The binder covers a mixed surface on an ADP-ribose pyrophosphatase from Actinomycetes, where strands and loops present aromatic and aliphatic side chains alongside charged ones. It is a 63-residue minibinder with three helices, and it starts out meeting the target mainly through the first two and the loop between them.

Target sequence: MATNEEQTRWIVHGERLIYDNRWIRLGLVDVAIPDGERFEHHVVHLDRAAIAVVVDDQNRVLLMWRHRFLADRWGWELPGGLIDAGEDAMATAAREVEEETGYRPKEIEHLITYQPMAGMVDSEHNLFLVRGAELVGKPTGEIEADLIEWVPMSEIPDMIARGDIWTSGTLIGLYAARDRLNGVSA

Starting binder: SRRIEMDRALLKTAADLISNPKEYGLSGEILLPIVSILMEYMSPDNQRAIKESLERNREKYES

A model of the two together, with the target as the first chain:
């Protein structure tokens, strides 16, 4: 069935920033829906993010056991962080892996790009697949995971099912990486 | 460090919005999700400070 894209397109007339600093921009987007309703919609602009799925030659994934205080809940998460102004997304992924885990990536390729909350948050998330990494030191990041482990990919479905992996960036990254690796195994 | 500077900026941003929501066109229905988004990236100490600020300023964003 053909879509009615023009009948369902929201029209953006502009945006004004109502709060801003180096890291956070809060804006009001002037938008109209197809039936003529026009209103301002809040949007939060944050820096882009880079996240890495680091796999080794034994089909293990590098994960960090972290506490998330809002849910008061522990979980396994992928390394990653916000992309500094002027820094390349792939370079950020490499830097965050080394800083958070002590492992230096070898081969890096882009996996997917997504928005974390498309209706309200503009913070492009860039996922990378890293094939191989070398331990070069201890983690130097300020907020440390409790544990850093190489986890066999075969265990990940059970870990997800029991709730040990529960944050969206990690889930999306692990599913996307598994699809990519299965797609190239032939 | 960069994370400390970001943590301060997140705290200041959330505190400013909570203290003066009408200046920024924020009802409680909009303010609270935005503050929740900012808190995602804050240190635990600053998150507690923001939760306390929300309580102190409840009358400013609830009608």
């Amino acid at each position: 069935m053909a879509t009615n894209e023009e009948q369902t397109r929201w029209i953006v007339h502009g945006e004004r920033l109502i709060y801003d600093n180096r890291w956070i921009r809060l804006g009001l987007v002037d938008v109209a829906i197809p039936d003529g309703e026009r209103f301002e919609h809040h949007v939060v602009h944050l820096d882009r993010a880079a996240i890495a799925v680091v796999v080794d030659d034994q089909n293990r994934v590098l994960l960090m056991w972290r506490h998330r205080f809002l849910a008061d809940r522990w979980g396994w998460e992928l390394p990653g962080g916000l992309i500094d102004a002027g820094e390349d997304a792939m370079a950020t992924a490499a830097r965050e892996v080394e800083e958070e885990t002590g492992y230096r990536p070898k081969e890096i390729e882009h996996l997917i790009t997504y928005q974390p909350m498309a209706g309200m948050v503009d913070s492009e998330h860039n996922l990378f697949l890293v094939r191989g990494a070398e331990l070069v030191g201890k983690p130097t990041g300020e907020i440390e995971a409790d544990l850093i482990e190489w986890v066999p990919m075969s265990e990940i479905p059970d870990m997800i099912a029991r709730g040990d992996i529960w944050t969206s960036g990690t889930l999306i990254g692990l599913y996307a990486a598994r699809d990519r690796l299965n797609g190239v195994s032939a | 460090s960069r994370r400390i500077e970001m943590d301060r900026a997140l705290l200041k941003t959330a505190a400013d919005l909570i203290s003066n929501p009408k200046e920024y066109g924020l009802s409680g229905e909009i303010l609270l999700p935005i503050v929740s988004i900012l808190m995602e990236y804050m240190s635990p100490d600053n998150q507690r400070a923001i939760k306390e600020s929300l309580e102190r300023n409840r009358e400013k964003y609830e009608s």

Every structure and every verdict on binding below is computed, and none is measured. Each round applies one or more swaps to the running best, which at first is the starting binder.

## Round 1

Y24I + I37T changes the binder's loop residue Y24, which lies against target I18 and Y19, and its helix 2 residue I37, which meets target V121. The prediction is a large regression from the running best. The variant cannot be placed reliably, so its contacts are unknown. Both swaps remove nonpolar surface, and either could be responsible.

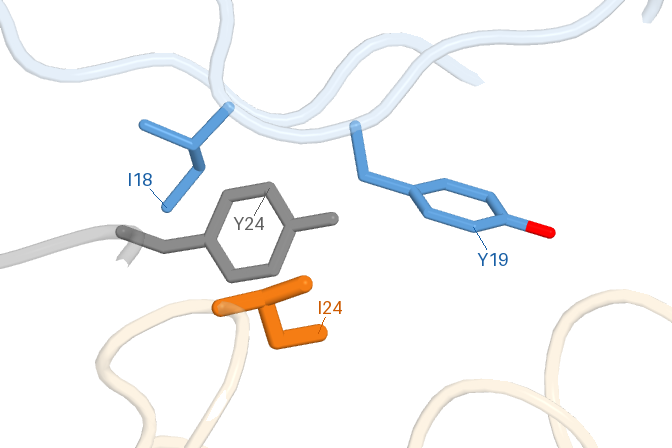
Y24I beside target I18 and Y19, with the old side chain in gray, the new one in orange and target residues in blue. Only one of the repeated predictions is pictured each time, with dashes for its possible hydrogen bonds; a bond that most other predictions lack is treated as absent in the text.

## Round 2

In R3S + I34L, the original arginine forms a salt bridge with target E96, and the isoleucine rests on target V44 and M120. The pair is predicted to make a looser binder than the running best. No dependable complex emerges. The lost charge or leucine's different branching may be the cause.

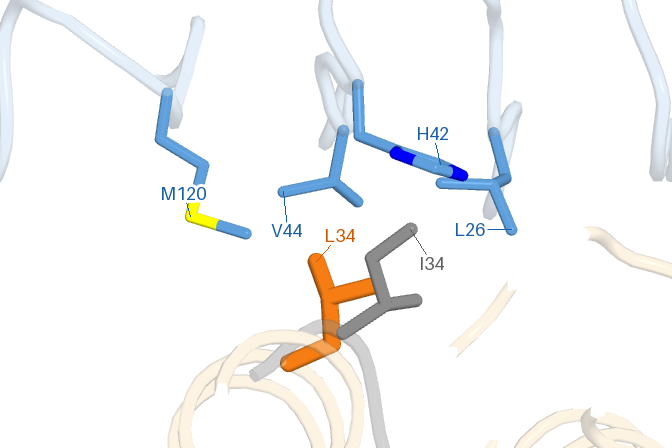
I34L among target L26, H42, V44 and M120.

## Round 3

E5R + M6I + L17I + E40V mostly alters helix 1. Binder E5 pairs with target R22 and touches W23, M6 lies on target W23 and L82, L17 meets target Y19 and L26, and E40 grazes target R68. The bottom line is poorer predicted binding. The variant's placement is uncertain, but an arginine facing target R22 would plausibly turn attraction into repulsion.

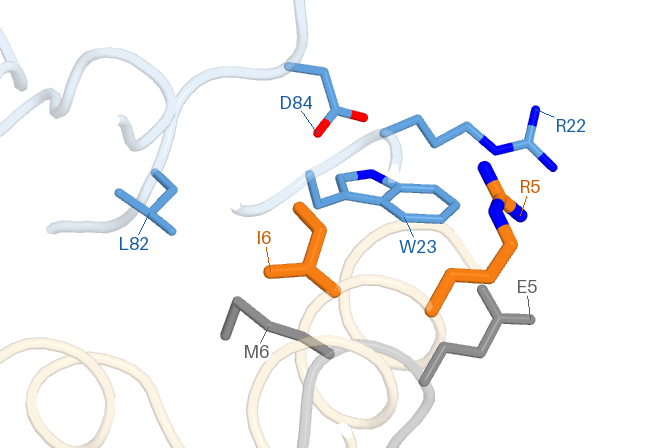
M6I and E5R near target R22, W23, L82 and D84.

## Round 4

S1V + M6S replaces the binder's first residue, which has no lasting contact, and the methionine against target W23 and L82. If tested, it is expected to come out far behind the running best. No clear binding geometry is found. Serine is probably too small and polar for this hydrophobic patch, although that swap is not isolated.

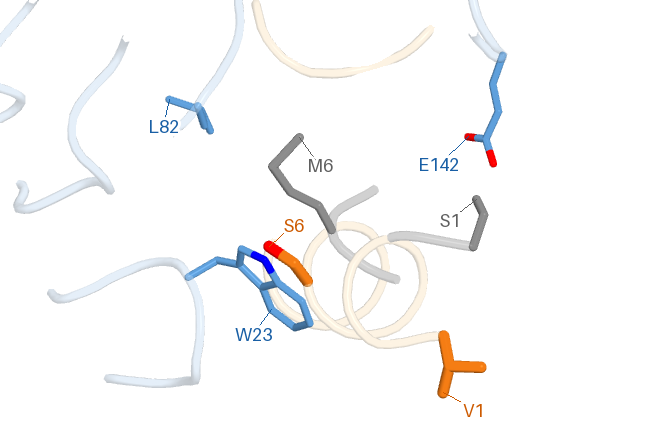
M6S and S1V, laid onto the earlier design's pose, with target W23, L82 and E142.

## Round 5

I4L + M6H + L26M + E40K again changes the methionine on target W23 and L82. Binder I4 has no steady partner, binder L26 leans on target H42, and binder E40 skims target R68. In this model, the swaps appear to leave the binder worse at binding, with no trustworthy placement. Histidine may be too polar for the methionine's site, and lysine may repel target R68.

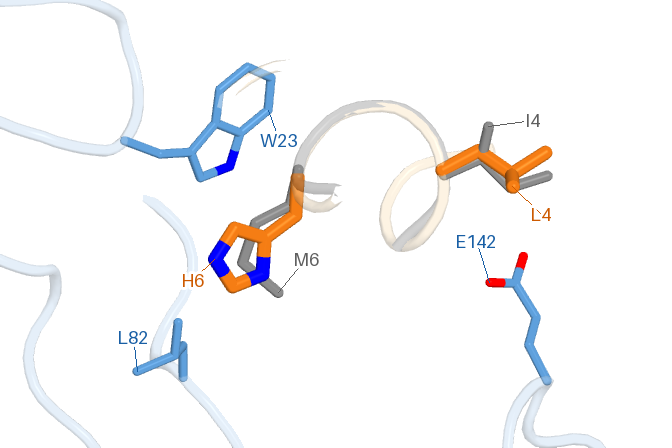
M6H and I4L, laid onto the earlier design's pose, with target W23, L82 and E142.

## Round 6

R3W + M39A replaces the helix 1 arginine paired with target E96 and the helix 2 methionine against target F69. Carrying both, the binder is improved in predicted binding and becomes the running best. Binder W3 lies against target E142, while A39 keeps the contact with target F69 and binder I50 joins it. The smaller alanine may let helix 3 approach that ring, but neither swap can be credited alone.

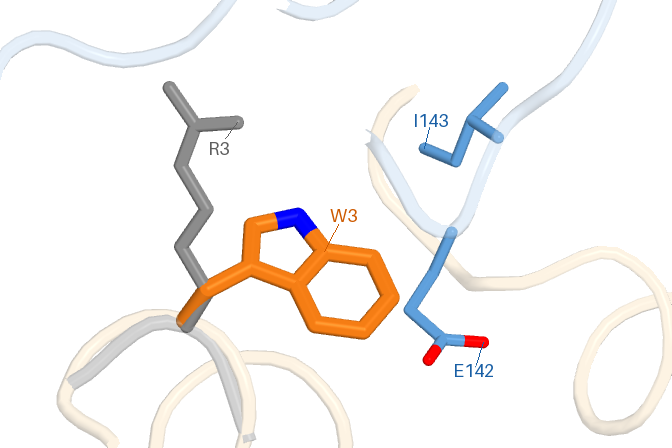
R3W near target E142 and I143, with the old binder laid onto the new pose.

## Round 7

R2Y + A39E + Q47Y + L54S changes binder R2, close to the like charge of target R22, and the binder's surface around target F69, which A39 and L54 contact and Q47 only brushes. The computed result is a large regression from the running best. No reliable complex is available, but placing glutamate and serine beside a phenyl ring probably spoils its nonpolar surroundings.

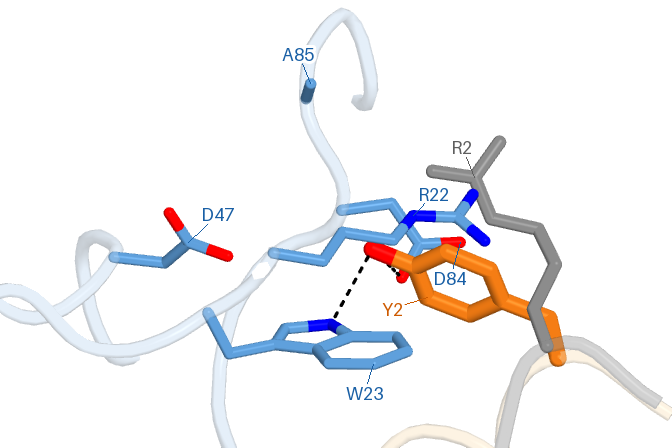
R2Y near target R22, W23, D47 and D84.

## Round 8

Y24F + L26G alters the binder's loop. Binder Y24 rests on target I18 and Y19 and makes a backbone hydrogen bond with target H42, which binder L26 also touches. By prediction, the pair likely makes a far looser binder than the running best, and its position is unresolved. Phenylalanine keeps the ring, so suspicion falls on glycine, which removes a side chain and adds flexibility, though the lost hydroxyl could matter too.

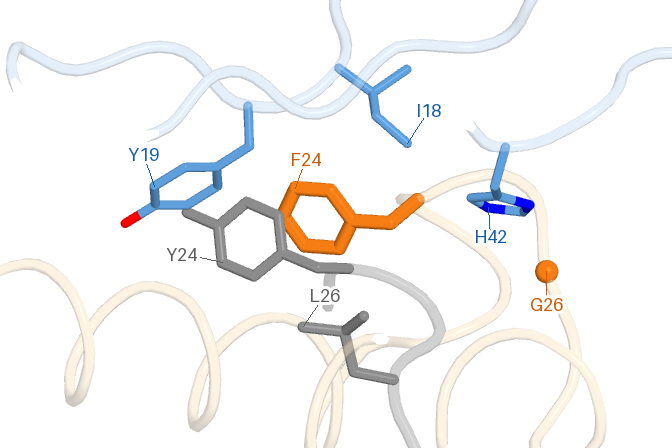
Y24F and L26G beside target I18, Y19 and H42.

## Round 9

E5A + A9S + S36T + L38I spans helices 1 and 2. Binder E5 bridges to target R22 and, like binder A9, touches target W23. Binder S36 grazes target L70, and L38 meets target I24. The upshot is much poorer predicted binding.

Binder A5 scarcely reaches target W23, while S9 keeps that contact and hydrogen-bonds to target N21. Binder T36 settles on target L70, I38 stays on target I24, and I34 gains target L26. Elsewhere, binder Y24 loses its backbone bond to target H42, Y41 leaves target G81, and L54 leaves target F69. These losses and the missing salt bridge may outweigh the gains.

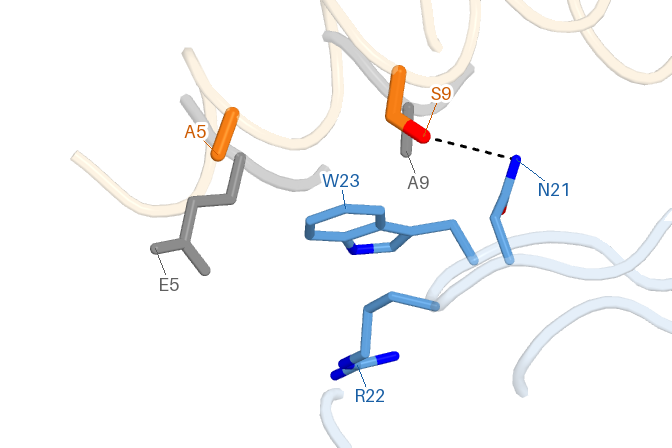
A9S and E5A beside target N21, R22 and W23.

## Round 10

S36G removes a helix 2 side chain that only skims target L70. If tested, it is expected to finish about level with the running best, and it is not carried forward. Glycine remains in glancing contact with target L70, and binder Y41 loses target G81. Neither that contact nor the serine side chain seems to contribute much.

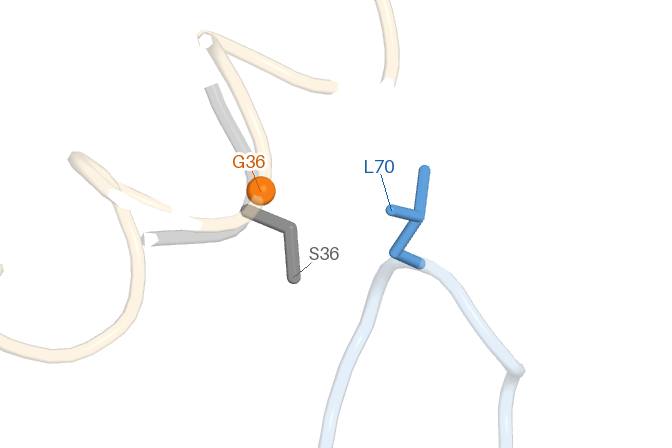
S36G beside target L70.

## Round 11

K12P + L32F changes a helix 1 lysine that brushes target Y19 and a helix 2 leucine that brushes target L70. In the model, the pair appears to leave the binder far worse at binding. Both new residues remain peripheral, yet binder T13, Y41 and I50 lose target I24, G81 and F69, respectively. Proline lacks the backbone amide hydrogen that a helix relies on, so it may distort helix 1.

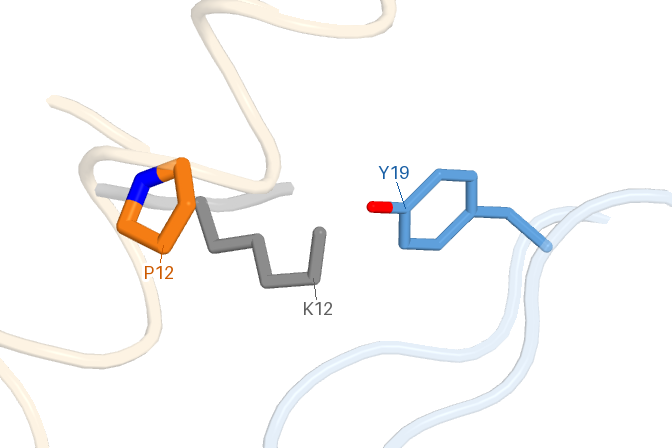
K12P beside target Y19.

## Round 12

L26H + I34V + S36F + K51L changes binder L26 on target H42, I34 on target V44 and M120, S36 at the edge of target L70, and K51 on target F69. With these swaps, the binder is severely impaired in predicted binding and has no credible placement. Valine may underfill its site or phenylalanine may crowd the interface, but the effects cannot be separated.

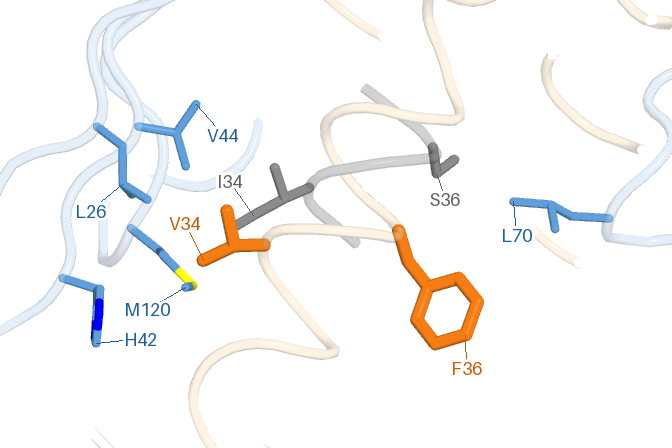
I34V and S36F with target L26, H42, V44, L70 and M120.

## Round 13

G25H adds a side chain to the binder's loop, where glycine only just reaches target H42. The prediction is an improvement on the running best, and the swap is kept. Binder H25 lies against target L28 and makes a backbone hydrogen bond with target H42, although binder E40 stops resting against target R68. The gain belongs to this swap and probably comes from covering more of the target's strands.

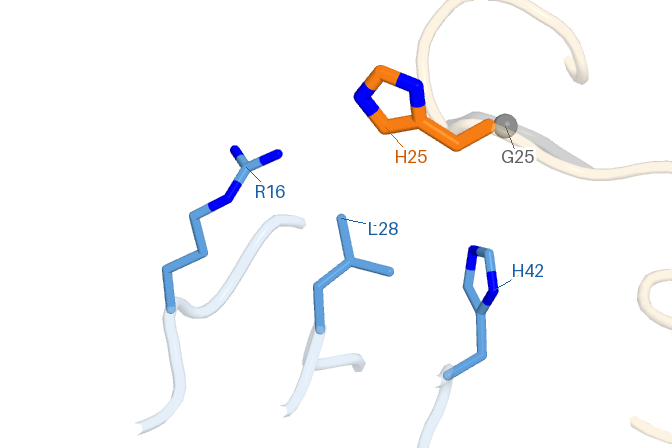
G25H among target R16, L28 and H42.

## Round 14

I37M + E40D alters helix 2, where I37 touches target V121 and E40 has a backbone hydrogen bond with target R68. The binder is predicted to be neither appreciably tighter nor looser, so the running best stands. Binder M37 reaches target V44 and L46 as well as V121. Binder D40 makes a backbone bond with target R66 and lies against target R68 in a salt bridge, while Q47 loses target F69. The contacts do not explain why these additions bring no gain.

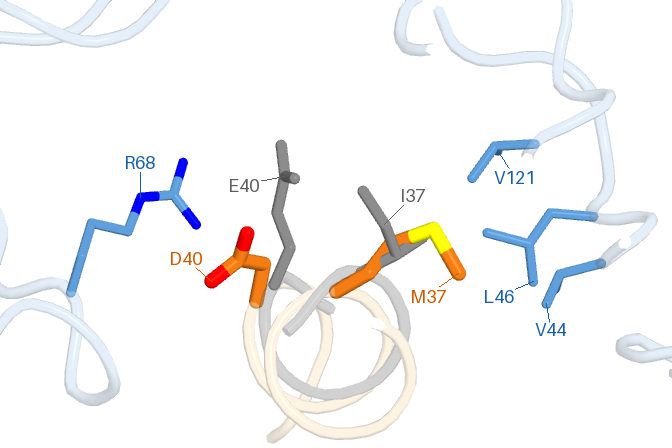
I37M and E40D with target V44, L46, R68 and V121.

## Round 15

W3R + P33K + Y41W + P44S involves every helix. Beforehand, binder W3 rests on target E142, P33 grazes target M120, Y41 meets target L82, and P44 touches target E144. The bottom line is improved predicted binding, and the whole set enters the running best.

The restored R3 forms salt bridges with target E96, E99 and E100, and W41 spreads over target A49, G81, L82 and H125. Binder K33 lies along target M120, while S44 hardly reaches target E144. Binder I34 gains target L26 and I37 gains target V44, but E5 slips off target W23 and R2 nears the like charge of target R22. Charge pairing and the larger ring are plausible contributors, as is removing prolines from helices. The reversal at position 3 suggests that tryptophan is dispensable there.

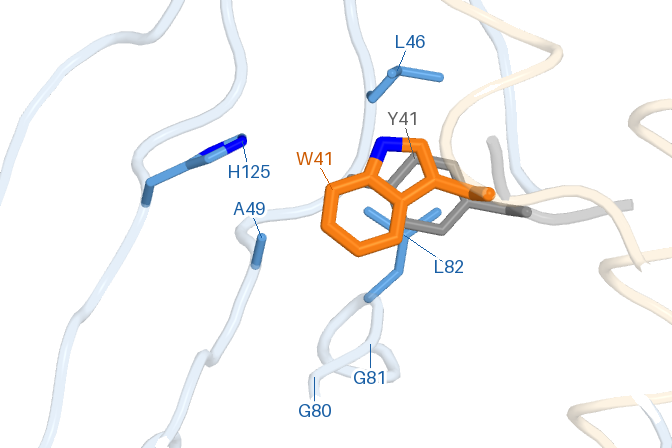
Y41W among target L46, A49, G81, L82 and H125.

## Round 16

L10F + I30T changes a helix 1 leucine on target I24 and a helix 2 isoleucine on target H42. If tested, the pair is expected to come out ahead, and it becomes part of the running best. Binder F10 contacts target W23, I24, L46 and L82, T30 keeps target H42, and E5 regains target W23. The ring probably fills this hydrophobic patch better than leucine does, though threonine may share the credit.

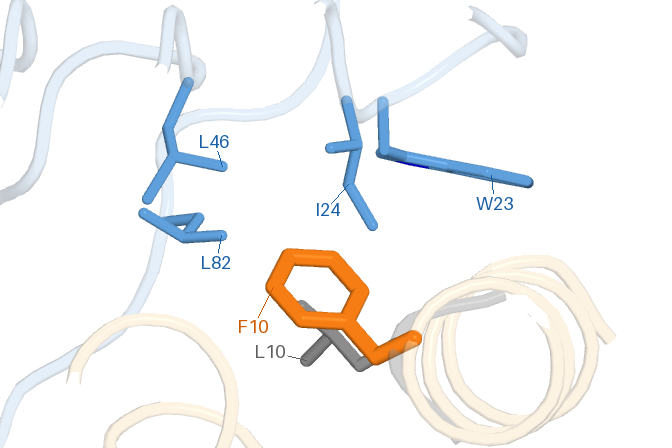
L10F among target W23, I24, L46 and L82.

## Round 17

K12I replaces the helix 1 lysine at the fringe of target Y19. In this model, it appears to leave the binder worse at binding, and it is dropped. Isoleucine touches target Y19 just as lightly, so the contacts offer no explanation. A β-branched side chain may suit the helix less well than lysine, a milder version of the problem suspected for proline.

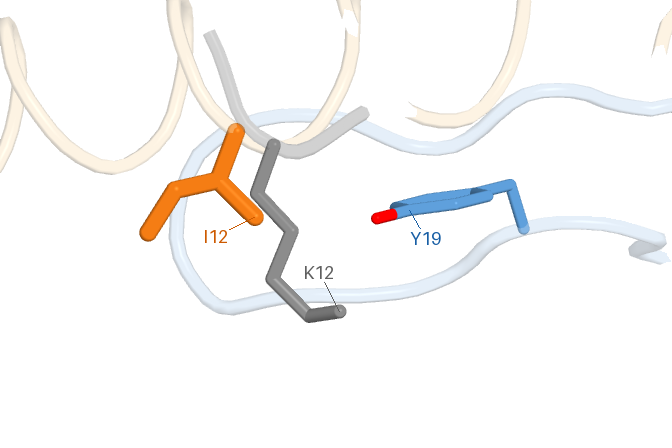
K12I beside target Y19.

## What the target favors

The overall best is the design from round 16, predicted to bind far better than the start. It carries L10F + G25H + I30T + P33K + M39A + Y41W + P44S, with position 3 back at arginine.

Final binder: SRRIEMDRAFLKTAADLISNPKEYHLSGETLLKIVSILAEWMSSDNQRAIKESLERNREKYES

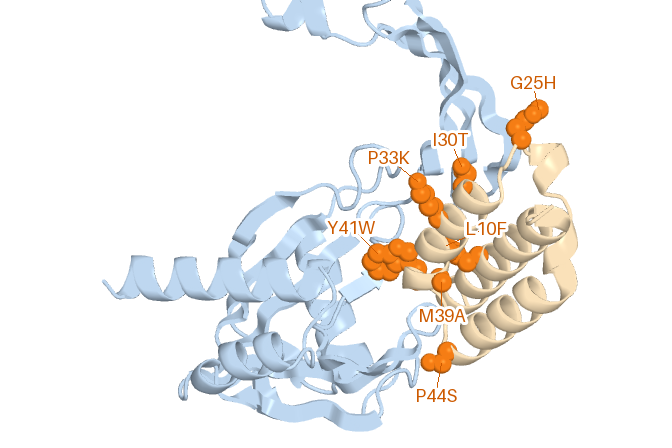
The final complex, with the target in pale blue, the binder in pale orange and side chains that differ from the start as orange spheres.

The predictions favor large nonpolar side chains over target W23, I24, L46 and L82: methionine at binder position 6, leucine at 38, and aromatic rings at 10 and 41. Binder I34 and I37 extend this cover to target V44, M120 and V121. In the binder's loop, they favor tyrosine at 24, histidine at 25 and leucine at 26, facing target I18, Y19, L28 and H42. Only the histidine's benefit is isolated, and the other preferences are inferred from grouped swaps.

Around this core, the favored design matches charges, with binder R3 facing target E96 and E99 and binder E5 facing target R22. Binder T13 and D16 hydrogen-bond to target N21 and Y19, respectively, and a small nonpolar residue at binder position 39 suits target F69. The predictions argue against polar replacements at binder position 6, giving up the acid at 5, a charge at 39, or trimming the loop's side chains. They also disfavor proline or isoleucine at 12, even though that position scarcely meets the target.